A binder for this site on tRNA pseudouridine synthase C, from Pseudomonadota, has to deal with mixed chemistry. Charged side chains, especially arginines, lie beside tyrosine, proline and valine, many of them on loops, so electrostatics and nonpolar fit have to be managed together.

The target sequence: MELDFIYEDEHLVAINKPSGLLVHRSEIDRHETAFALQLVRNQLGQRVYPVHRLDKPTSGVLVFARQPETASLVVEQWRQRDVEKHYLAIVRGYMPEFTHLDYAMSPPVDKYAKHERIKPPQEAITDFTSLAQVEIPVAIDKYPQSRYSLIDCRPHTGRKHQIRRHLKHLSHPIIGDARYGKGRHSRYFRDYMDAPRLLLHAWSLEMNHPYTGELLTLIARPDRIMRQLFDRFEWNLALPESLQSELQHPPHPSMDAFLLPPELRNPEKP

The starting design, an 82-residue minibinder: SLKEAVLKELRAIKEQVRGLDESDSEDKFGLARLAEKLEDTAQQIAKDAGLDEDEEVKNVVLDVESLFDETFFKAHGIEEDN

Folding the sequences together gives this model.
């Protein structure tokens, strides 16, 4: 597997992590054969150091340091909440234009933690902005139509599965989420919308360069699965501006204009 | 055999890194640096023996790398993200 490097200098590397790739190997995941840390180390021919993680099914910006001292400087920015992160999610239902959710959560319970009690909740804060909505005439649930939203998610904290659990708490689970989602909607997207993945993508990460102090804005393009959904739902103009320039198509008279009878075409259009 | 001798040495290194990962020492960065040197040693042992592509040797080296990564996460207090 060849990783998509979106940024590289003598201190930092960033990739667009694909969905379904673990960041590092653990005892539980011994059967997995590929890990982002190992792939980056192999492609660069040098050791890199982790500074944050993404869930296995989540795609998007993942940053590594090329020296351990650099890792320490970068991780301190996470501790001080000086890093701004944005995710795109496709969720079930319509959400309000803006939601600020301050809802503390405990780490998820591991099935192998037989004596471990649930730890106290820790602060967890996420802002959600609804960018676009769609209704499709398909009775997937008990309703005659199904509704979905495109959400920009800005977490201010980094608890395990935070965005996924916060959206479940709001009753707007992410499509394709095997643990926190709605199976019927996820199966419909898998089987009929060619989207067999968690529809959560870390599209932007903004941090200060640890040595120059310059503001570093890292943008990861959504994958083919998400992009074709944006096309189907006509959401491309609702995406953040940074992503619209990457999705721009050259101007061309559409095949639709050619296939329409002349009397049905917009008469003000050449 | 050469392979059995290499595996024995790699497993010893794995246990040394595991001991560092389980330590309650307050010098977490020192432990991380030592774990890094042990990982480098494990990689070099496998490469020098010409066994770096042998599946059994590779798996032990990956175990050492996994333990180093966990030690590094702990030493730096790296948050889970998302």
């Amino acid at each position: 597997m060849e990783l998509d490097f979106i940024y590289e200098d003598e201190h930092l590397v960033a990739i667009n992590k694909p969905s379904g790739l673990l960041v590092h190997r653990s005892e539980i995941d011994r059967h997995e054969t590929a890990f982002a840390l190992q792939l980056v180390r192999n492609q660069l021919g040098q050791r890199v150091y982790p500074v944050h993680r993404l869930d296995k099914p989540t795609s998007g910006v993942l940053v590594f340091a090329r020296q351990p001292e650099t890792a320490s400087l970068v991780v301190e920015q996470w501790r001080q909440r000086d890093v701004e992160k944005h995710y795109l999610a496709i969720v079930r239902g319509y959400m309000p234009e803006f939601t600020h959710l301050d809802y503390a959560m405990s780490p998820p319970v591991d099935k192998y933690a037989k004596h471990e009690r649930i730890k106290p909740p820790q602060e967890a804060i996420t802002d959600f902005t609804s960018l676009a909505q769609v209704e499709i005439p398909v009775a997937i649930d008990k309703y005659p139509q199904s509704r979905y939203s495109l959400i920009d998610c800005r977490p201010h904290t980094g608890r395990k599965h935070q965005i996924r659990r916060h959206l479940k708490h709001l009753s707007h689970p992410i499509i394709g989420d095997a643990r926190y989602g709605k199976g019927r909607h996820s199966r419909y997207f898998r089987d009929y919308m060619d989207a067999p993945r968690l529809l959560l993508h870390a599209w932007s990460l903004e941090m200060n360069h640890p040595y120059t102090g310059e503001l570093l804005t890292l943008i990861a393009r959504p994958d083919r699965i998400m992009r074709q959904l944006f096309d189907r739902f006509e959401w491309n103009l609702a995406l953040p501006e940074s992503l619209q320039s990457e999705l721009q198509h050259p101007p061309h008279p559409s095949m639709d204009a050619f296939l329409l009878p002349p009397e049905l075409r917009n008469p003000e259009k050449p | 055999s050469l392979k059995e001798a290499v595996l024995k040495e790699l497993r010893a290194i794995k246990e040394q890194v595991r001991g560092l990962d389980e330590s309650d020492s307050e010098d977490k960065f020192g432990l991380a640096r030592l774990a890094e040197k042990l990982e480098d040693t494990a990689q070099q042992i496998a490469k020098d023996a010409g066994l770096d592509e042998d599946e059994e040797v590779k798996n032990v080296v990956l175990d050492v790398e996994s333990l180093f990564d966990e030690t590094f996460f702990k030493a730096h207090g790296i948050e889970e993200d998302n």

Each step below made one replacement in the working design, meaning the best variant up to that point, and was compared with it. All structures and outcomes were computed, and none was measured.

## Step 1: N59Y

With N59Y in place, the binder was predicted to bind about as well as before. Asn59, on the binder's third helix, only grazed target Arg25, while the larger tyrosine rested against target Thr33. Binder Phe29 also picked up contact with target Pro68. These additions apparently brought no net benefit, and the starting sequence remained the working design.

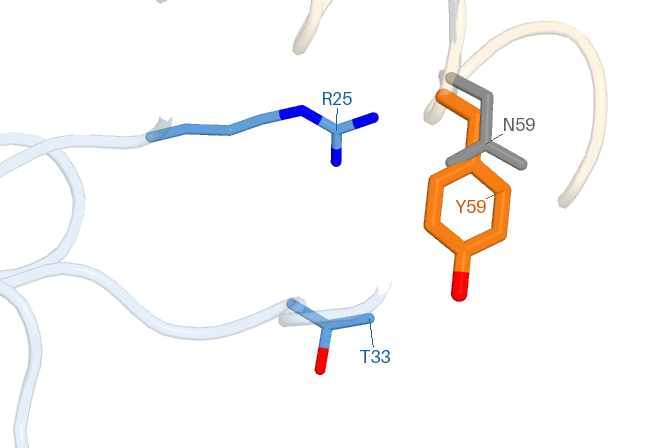
N59Y near target Arg25 and Thr33, with the old side chain in gray, the new one in orange and target residues in blue. Only one of the repeated predictions is pictured each time, with dashes for its possible hydrogen bonds; the text goes by what most predictions agree on, which may be fewer bonds.

## Step 2: F73M

F73M gave a large improvement in predicted affinity over the working design. Phe73, on the third helix, sat against target His24, Pro50 and Arg53, and methionine kept the same neighbours. Farther back along the helix, binder Glu65 gained contact with target Arg41.

The unchanged partners at position 73 do not explain so large an effect. One reasonable inference is that a flexible nonpolar chain settled among them more comfortably than a rigid ring. Met73 was carried forward.

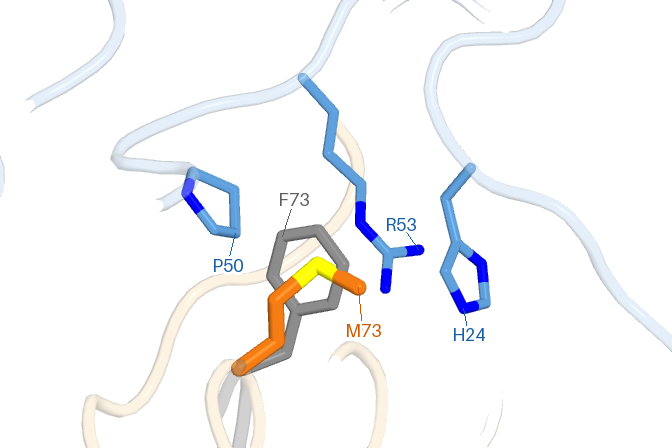
F73M with target His24, Pro50 and Arg53.

## Step 3: M73D

Following M73D, predicted affinity fell sharply relative to the working design. Methionine had lain against target His24, Pro50 and Arg53, but the aspartate variant could not be placed reliably, leaving no new contacts to interpret. A nearby arginine can make an acid look attractive. However, aspartate is short and costly to strip of water, so it was probably a poor substitute for methionine's nonpolar surface. Met73 stayed.

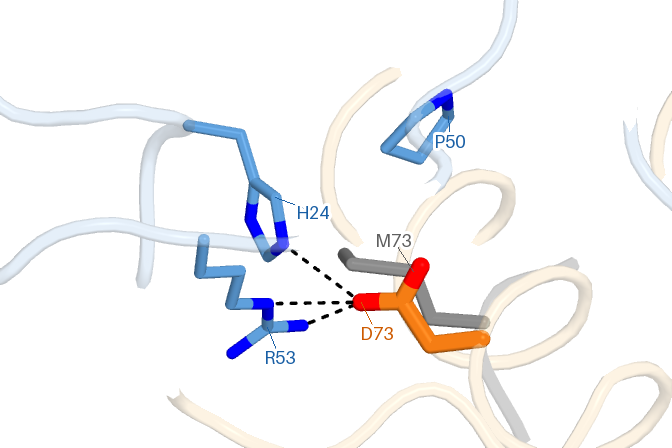
M73D with target His24, Pro50 and Arg53.

## Step 4: D81E

With D81E, the binder was expected to hold the target about equally well. Asp81, in the binder's C-terminal tail, formed a salt bridge with target Lys85 and touched Gly158. Glutamate instead lay along target Arg53 and Lys160, paired with the charge of Arg53 and made a backbone-to-backbone hydrogen bond with Gly158. Binder Leu62 also met target Phe35.

The new carboxylate came close to the like charge of target Asp55, however, so gains and costs may have cancelled. Asp81 was retained.

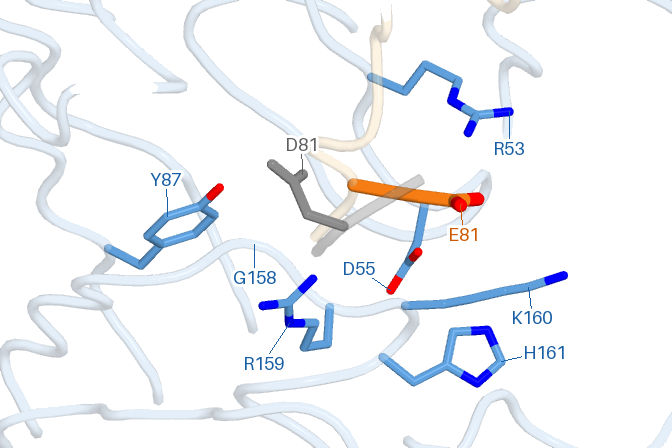
D81E among target residues including Arg53, Asp55, Gly158 and Lys160.

## Step 5: E80Y

E80Y brought no real departure from the working design in predicted affinity. Glu80, also in the tail, formed salt bridges with target Arg53 and Lys160 but sat near the negative Asp55. Tyrosine still leaned on both basic residues, and its backbone hydrogen-bonded to that of target Gly158.

Nearby, binder Asp81 gained contacts with target His52 and Arg53, while binder Asn82 lost hydrogen bonds to target Asp55 and Gln162. Binder Glu70 also came away from target His24. The tail seemed to exchange one arrangement for a comparable one, and the replacement was not kept.

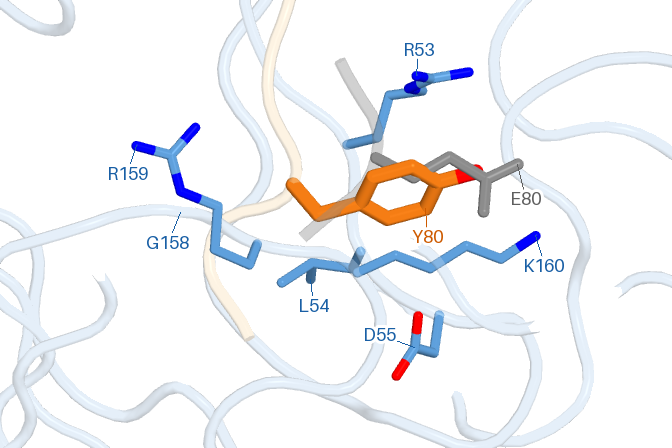
E80Y beside target Arg53, Asp55, Gly158 and Lys160.

## Step 6: M73H

Modelled affinity dropped far below that of the working design after M73H. As with aspartate, no trustworthy bound arrangement emerged to compare with methionine's fit against target His24, Pro50 and Arg53. Histidine is both rigid and polar. Taken together, the residues tried here suggest a preference for a side chain that is nonpolar and also able to bend. Met73 again stayed.

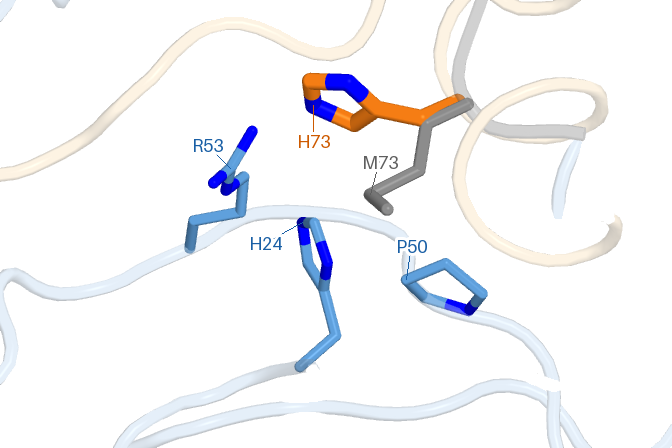
M73H with target His24, Pro50 and Arg53.

## Step 7: E65D

With E65D in place, the binder was predicted to bind less well. Glu65, on the third helix, lay against target Arg41 and formed a salt bridge with it, whereas aspartate only just reached Gln38 and Arg41. Binder Ile78 also lost contact with target His52, and binder Glu80 lost its salt bridge to target Lys160.

The charge was unchanged and the side chain was one methylene shorter, which points to reach as the likely problem. The working design kept Glu65.

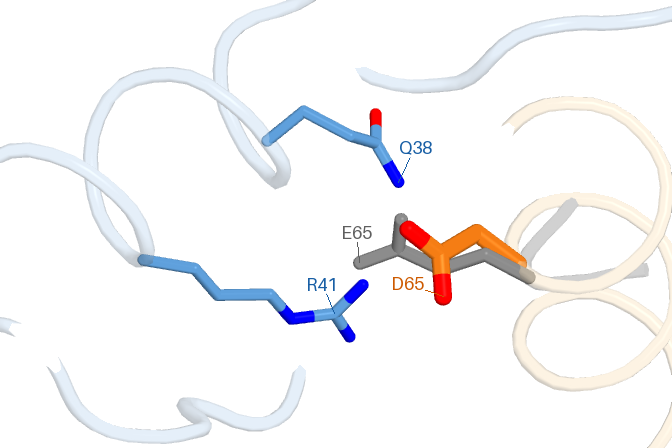
E65D with target Gln38 and Arg41.

## Step 8: E80N

For E80N, computed affinity was about level with the working design. Asparagine gave up glutamate's salt bridges to target Arg53 and Lys160 but stayed against Lys160, and it hydrogen-bonded to Asp55, formerly a like-charged neighbour. Binder Glu79 gained a backbone hydrogen bond with target Arg53, and binder Asp81 engaged target His52. Meanwhile, binder Asn82 lost hydrogen bonds to target Asp55, Gln162 and Ile163.

As with tyrosine, the charge at position 80 looked dispensable, perhaps because the tail could find other partners. Glu80 was left in place.

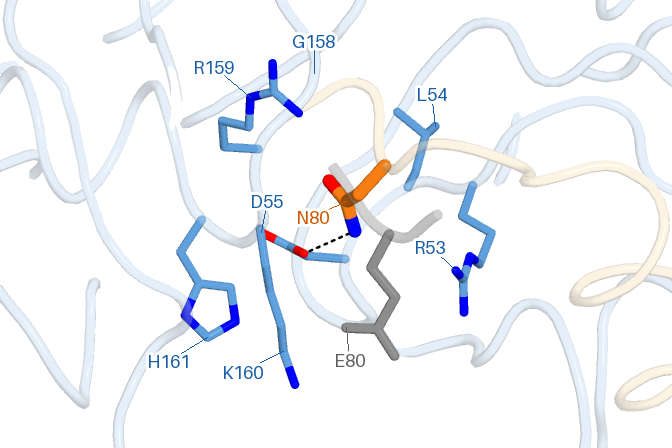
E80N among target residues including Arg53, Asp55 and Lys160.

## Step 9: V64I

Predicted affinity was essentially maintained following V64I. Although position 64 is on the binder's third helix, neither valine nor isoleucine made consistent contact with the target. The extra carbon presumably had nothing to offer the interface, and Val64 remained.

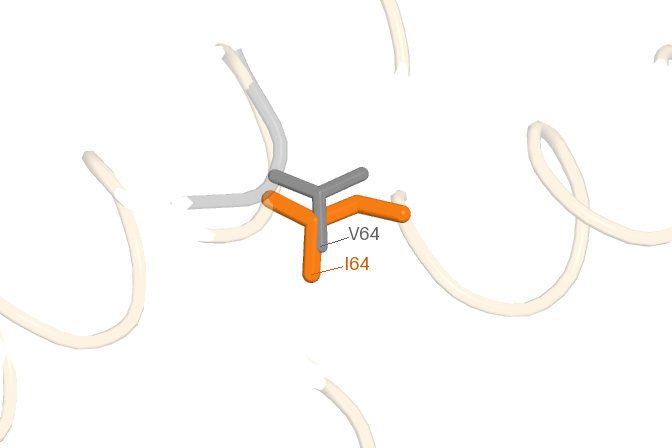
V64I, with no target residue close enough to be drawn.

## Step 10: N59Y

With N59Y, now made in the design carrying Met73, the binder was predicted to bind more weakly. Asn59 had no lasting target contact here, and tyrosine again settled against target Thr33. This time binder Glu65 lost its packing against target Arg41.

That contact had appeared with F73M, so it was not there to lose in step 1. This may be why the same replacement was neutral in one background and harmful in another. Asn59 was retained.

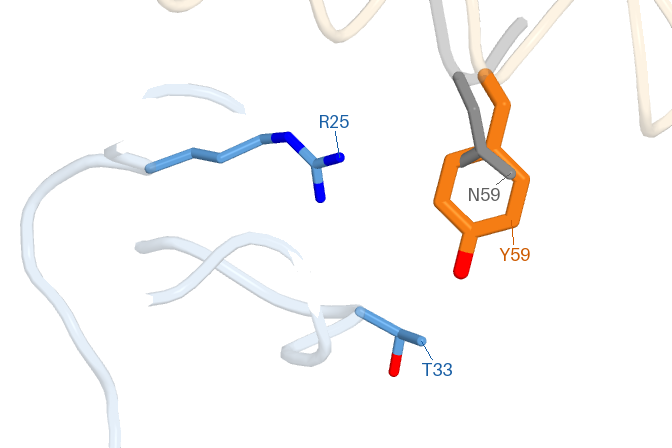
N59Y with target Arg25 and Thr33.

## Step 11: E70M

E70M improved on the working design in predicted affinity. Glu70, on the third helix, had rested against target His24, while methionine only brushed His24 and Arg25. The contacts do not account for the gain. Possibly it helped to remove a carboxylate that sat at the interface without a salt bridge to repay its partial loss of water. Met70 was carried forward alongside Met73.

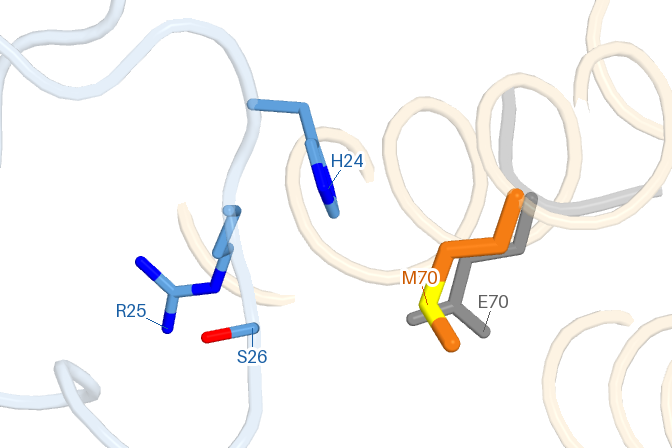
E70M near target His24, Arg25 and Ser26.

## Step 12: D63M

After D63M, expected affinity decreased relative to the working design. Asp63, on the third helix, formed a salt bridge with target Arg25, which methionine scarcely contacted. In the tail, binder Asn82 also lost hydrogen bonds to target Asp55, Thr58 and Gln162.

Like the previous step, this exchanged an acid for methionine. Here the acid had a charged partner, and losing that pairing plausibly contributed to the decline. Asp63 stayed.

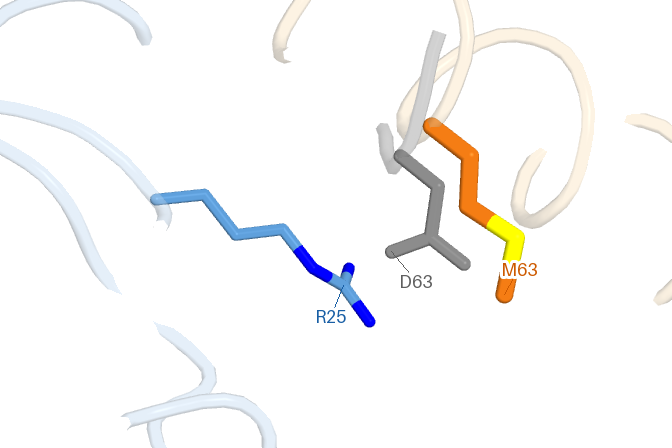
D63M with target Arg25.

## Step 13: E39L

With E39L in place, the binder was predicted to bind more tightly. Glu39, on the second helix, had formed a salt bridge with target Arg47. Leucine lay against that arginine instead, and binder Gln43 gained a hydrogen bond to it. Binder Leu62 lost contact with target Gln38, and binder Asn82 lost backbone hydrogen bonds to target Asp55 and Thr58.

Binder Glu36 and Asp40 also paired with Arg47, so another acid may have been redundant. Arginine has a hydrocarbon stem and a flat face as well as a charge, and leucine can suit those surfaces. Leu39 joined the working design.

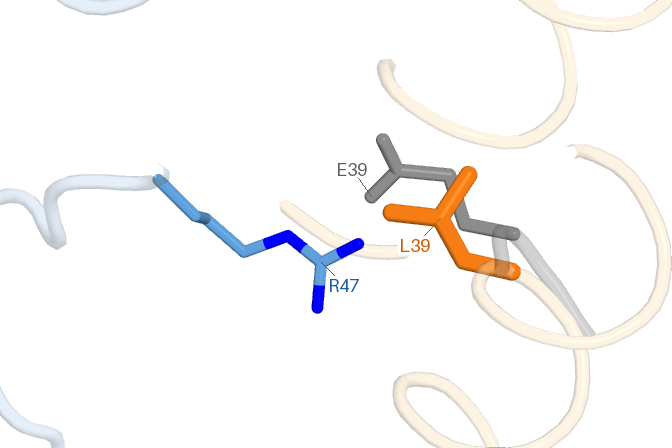
E39L with target Arg47.

## Step 14: I78G

I78G produced a decline from the working design in modelled affinity. Ile78, in the loop after the third helix, nestled against target Pro50, Val51, His52 and Val75. Glycine made only glancing contact with Val51 and Arg53. Binder Asn82 gained hydrogen bonds to target Asp55, Thr58 and Gln162, but these evidently did not compensate. Uncovering a largely nonpolar patch was the likely cost, perhaps along with a floppier backbone. Ile78 was kept.

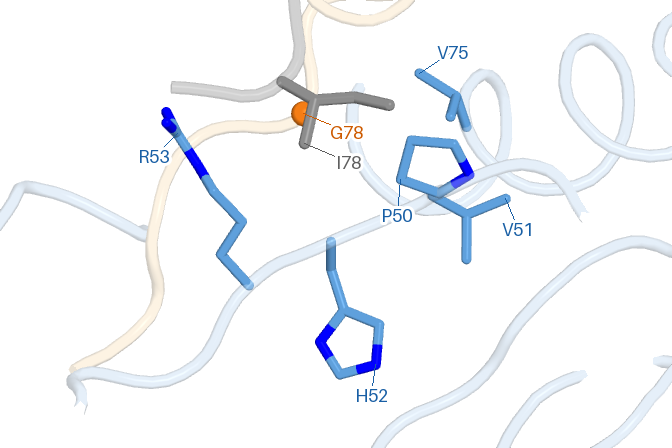
I78G with target Pro50, Val51, His52, Arg53 and Val75.

## The final design and what the target wants

The best design overall was the one from step 13, carrying F73M, E70M and E39L. It ranked far above the start in predicted binding, and its interface was modelled with confidence.

Its sequence: SLKEAVLKELRAIKEQVRGLDESDSEDKFGLARLAEKLLDTAQQIAKDAGLDEDEEVKNVVLDVESLFDMTFMKAHGIEEDN

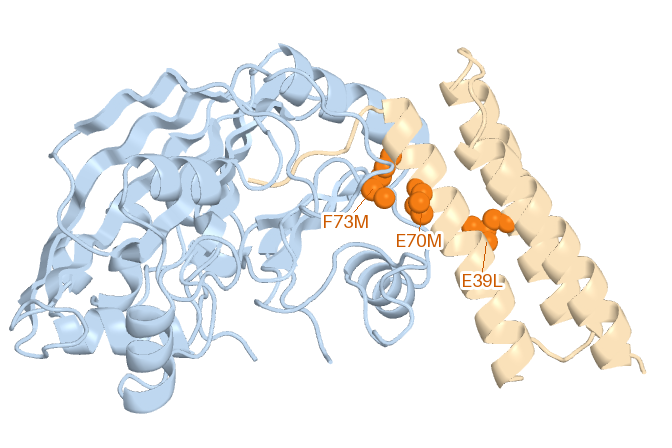
The whole final complex, with the target in pale blue, the binder in pale orange and side chains that differ from the start as orange spheres.

The predictions favored nonpolar side chains around target Pro50. Binder position 73 was the most sensitive of those tested: methionine did far better than phenylalanine, and aspartate and histidine did far worse than methionine. Position 78 favored isoleucine's bulk over glycine. Binder Phe68 and Phe72 covered target Tyr49, and binder His76 met target Ser72 and Val75, although these positions were never varied.

Around that core, the predictions favored acids that could reach an arginine, namely binder Asp63 for target Arg25 and the full length of binder Glu65 for target Arg41, which also paired with binder Asp69. At target Arg47, already served by binder Glu36 and Asp40, leucine at 39 was preferred to a further acid. Methionine was likewise preferred to the unpaired glutamate at 70.

The replacements tried at binder positions 64, 80 and 81 made little predicted difference. The changes to avoid, by these predictions, were a polar residue at 73, loss of the side chain at 78, a shorter acid at 65, loss of the acid at 63 and, with Met73 present, tyrosine at 59.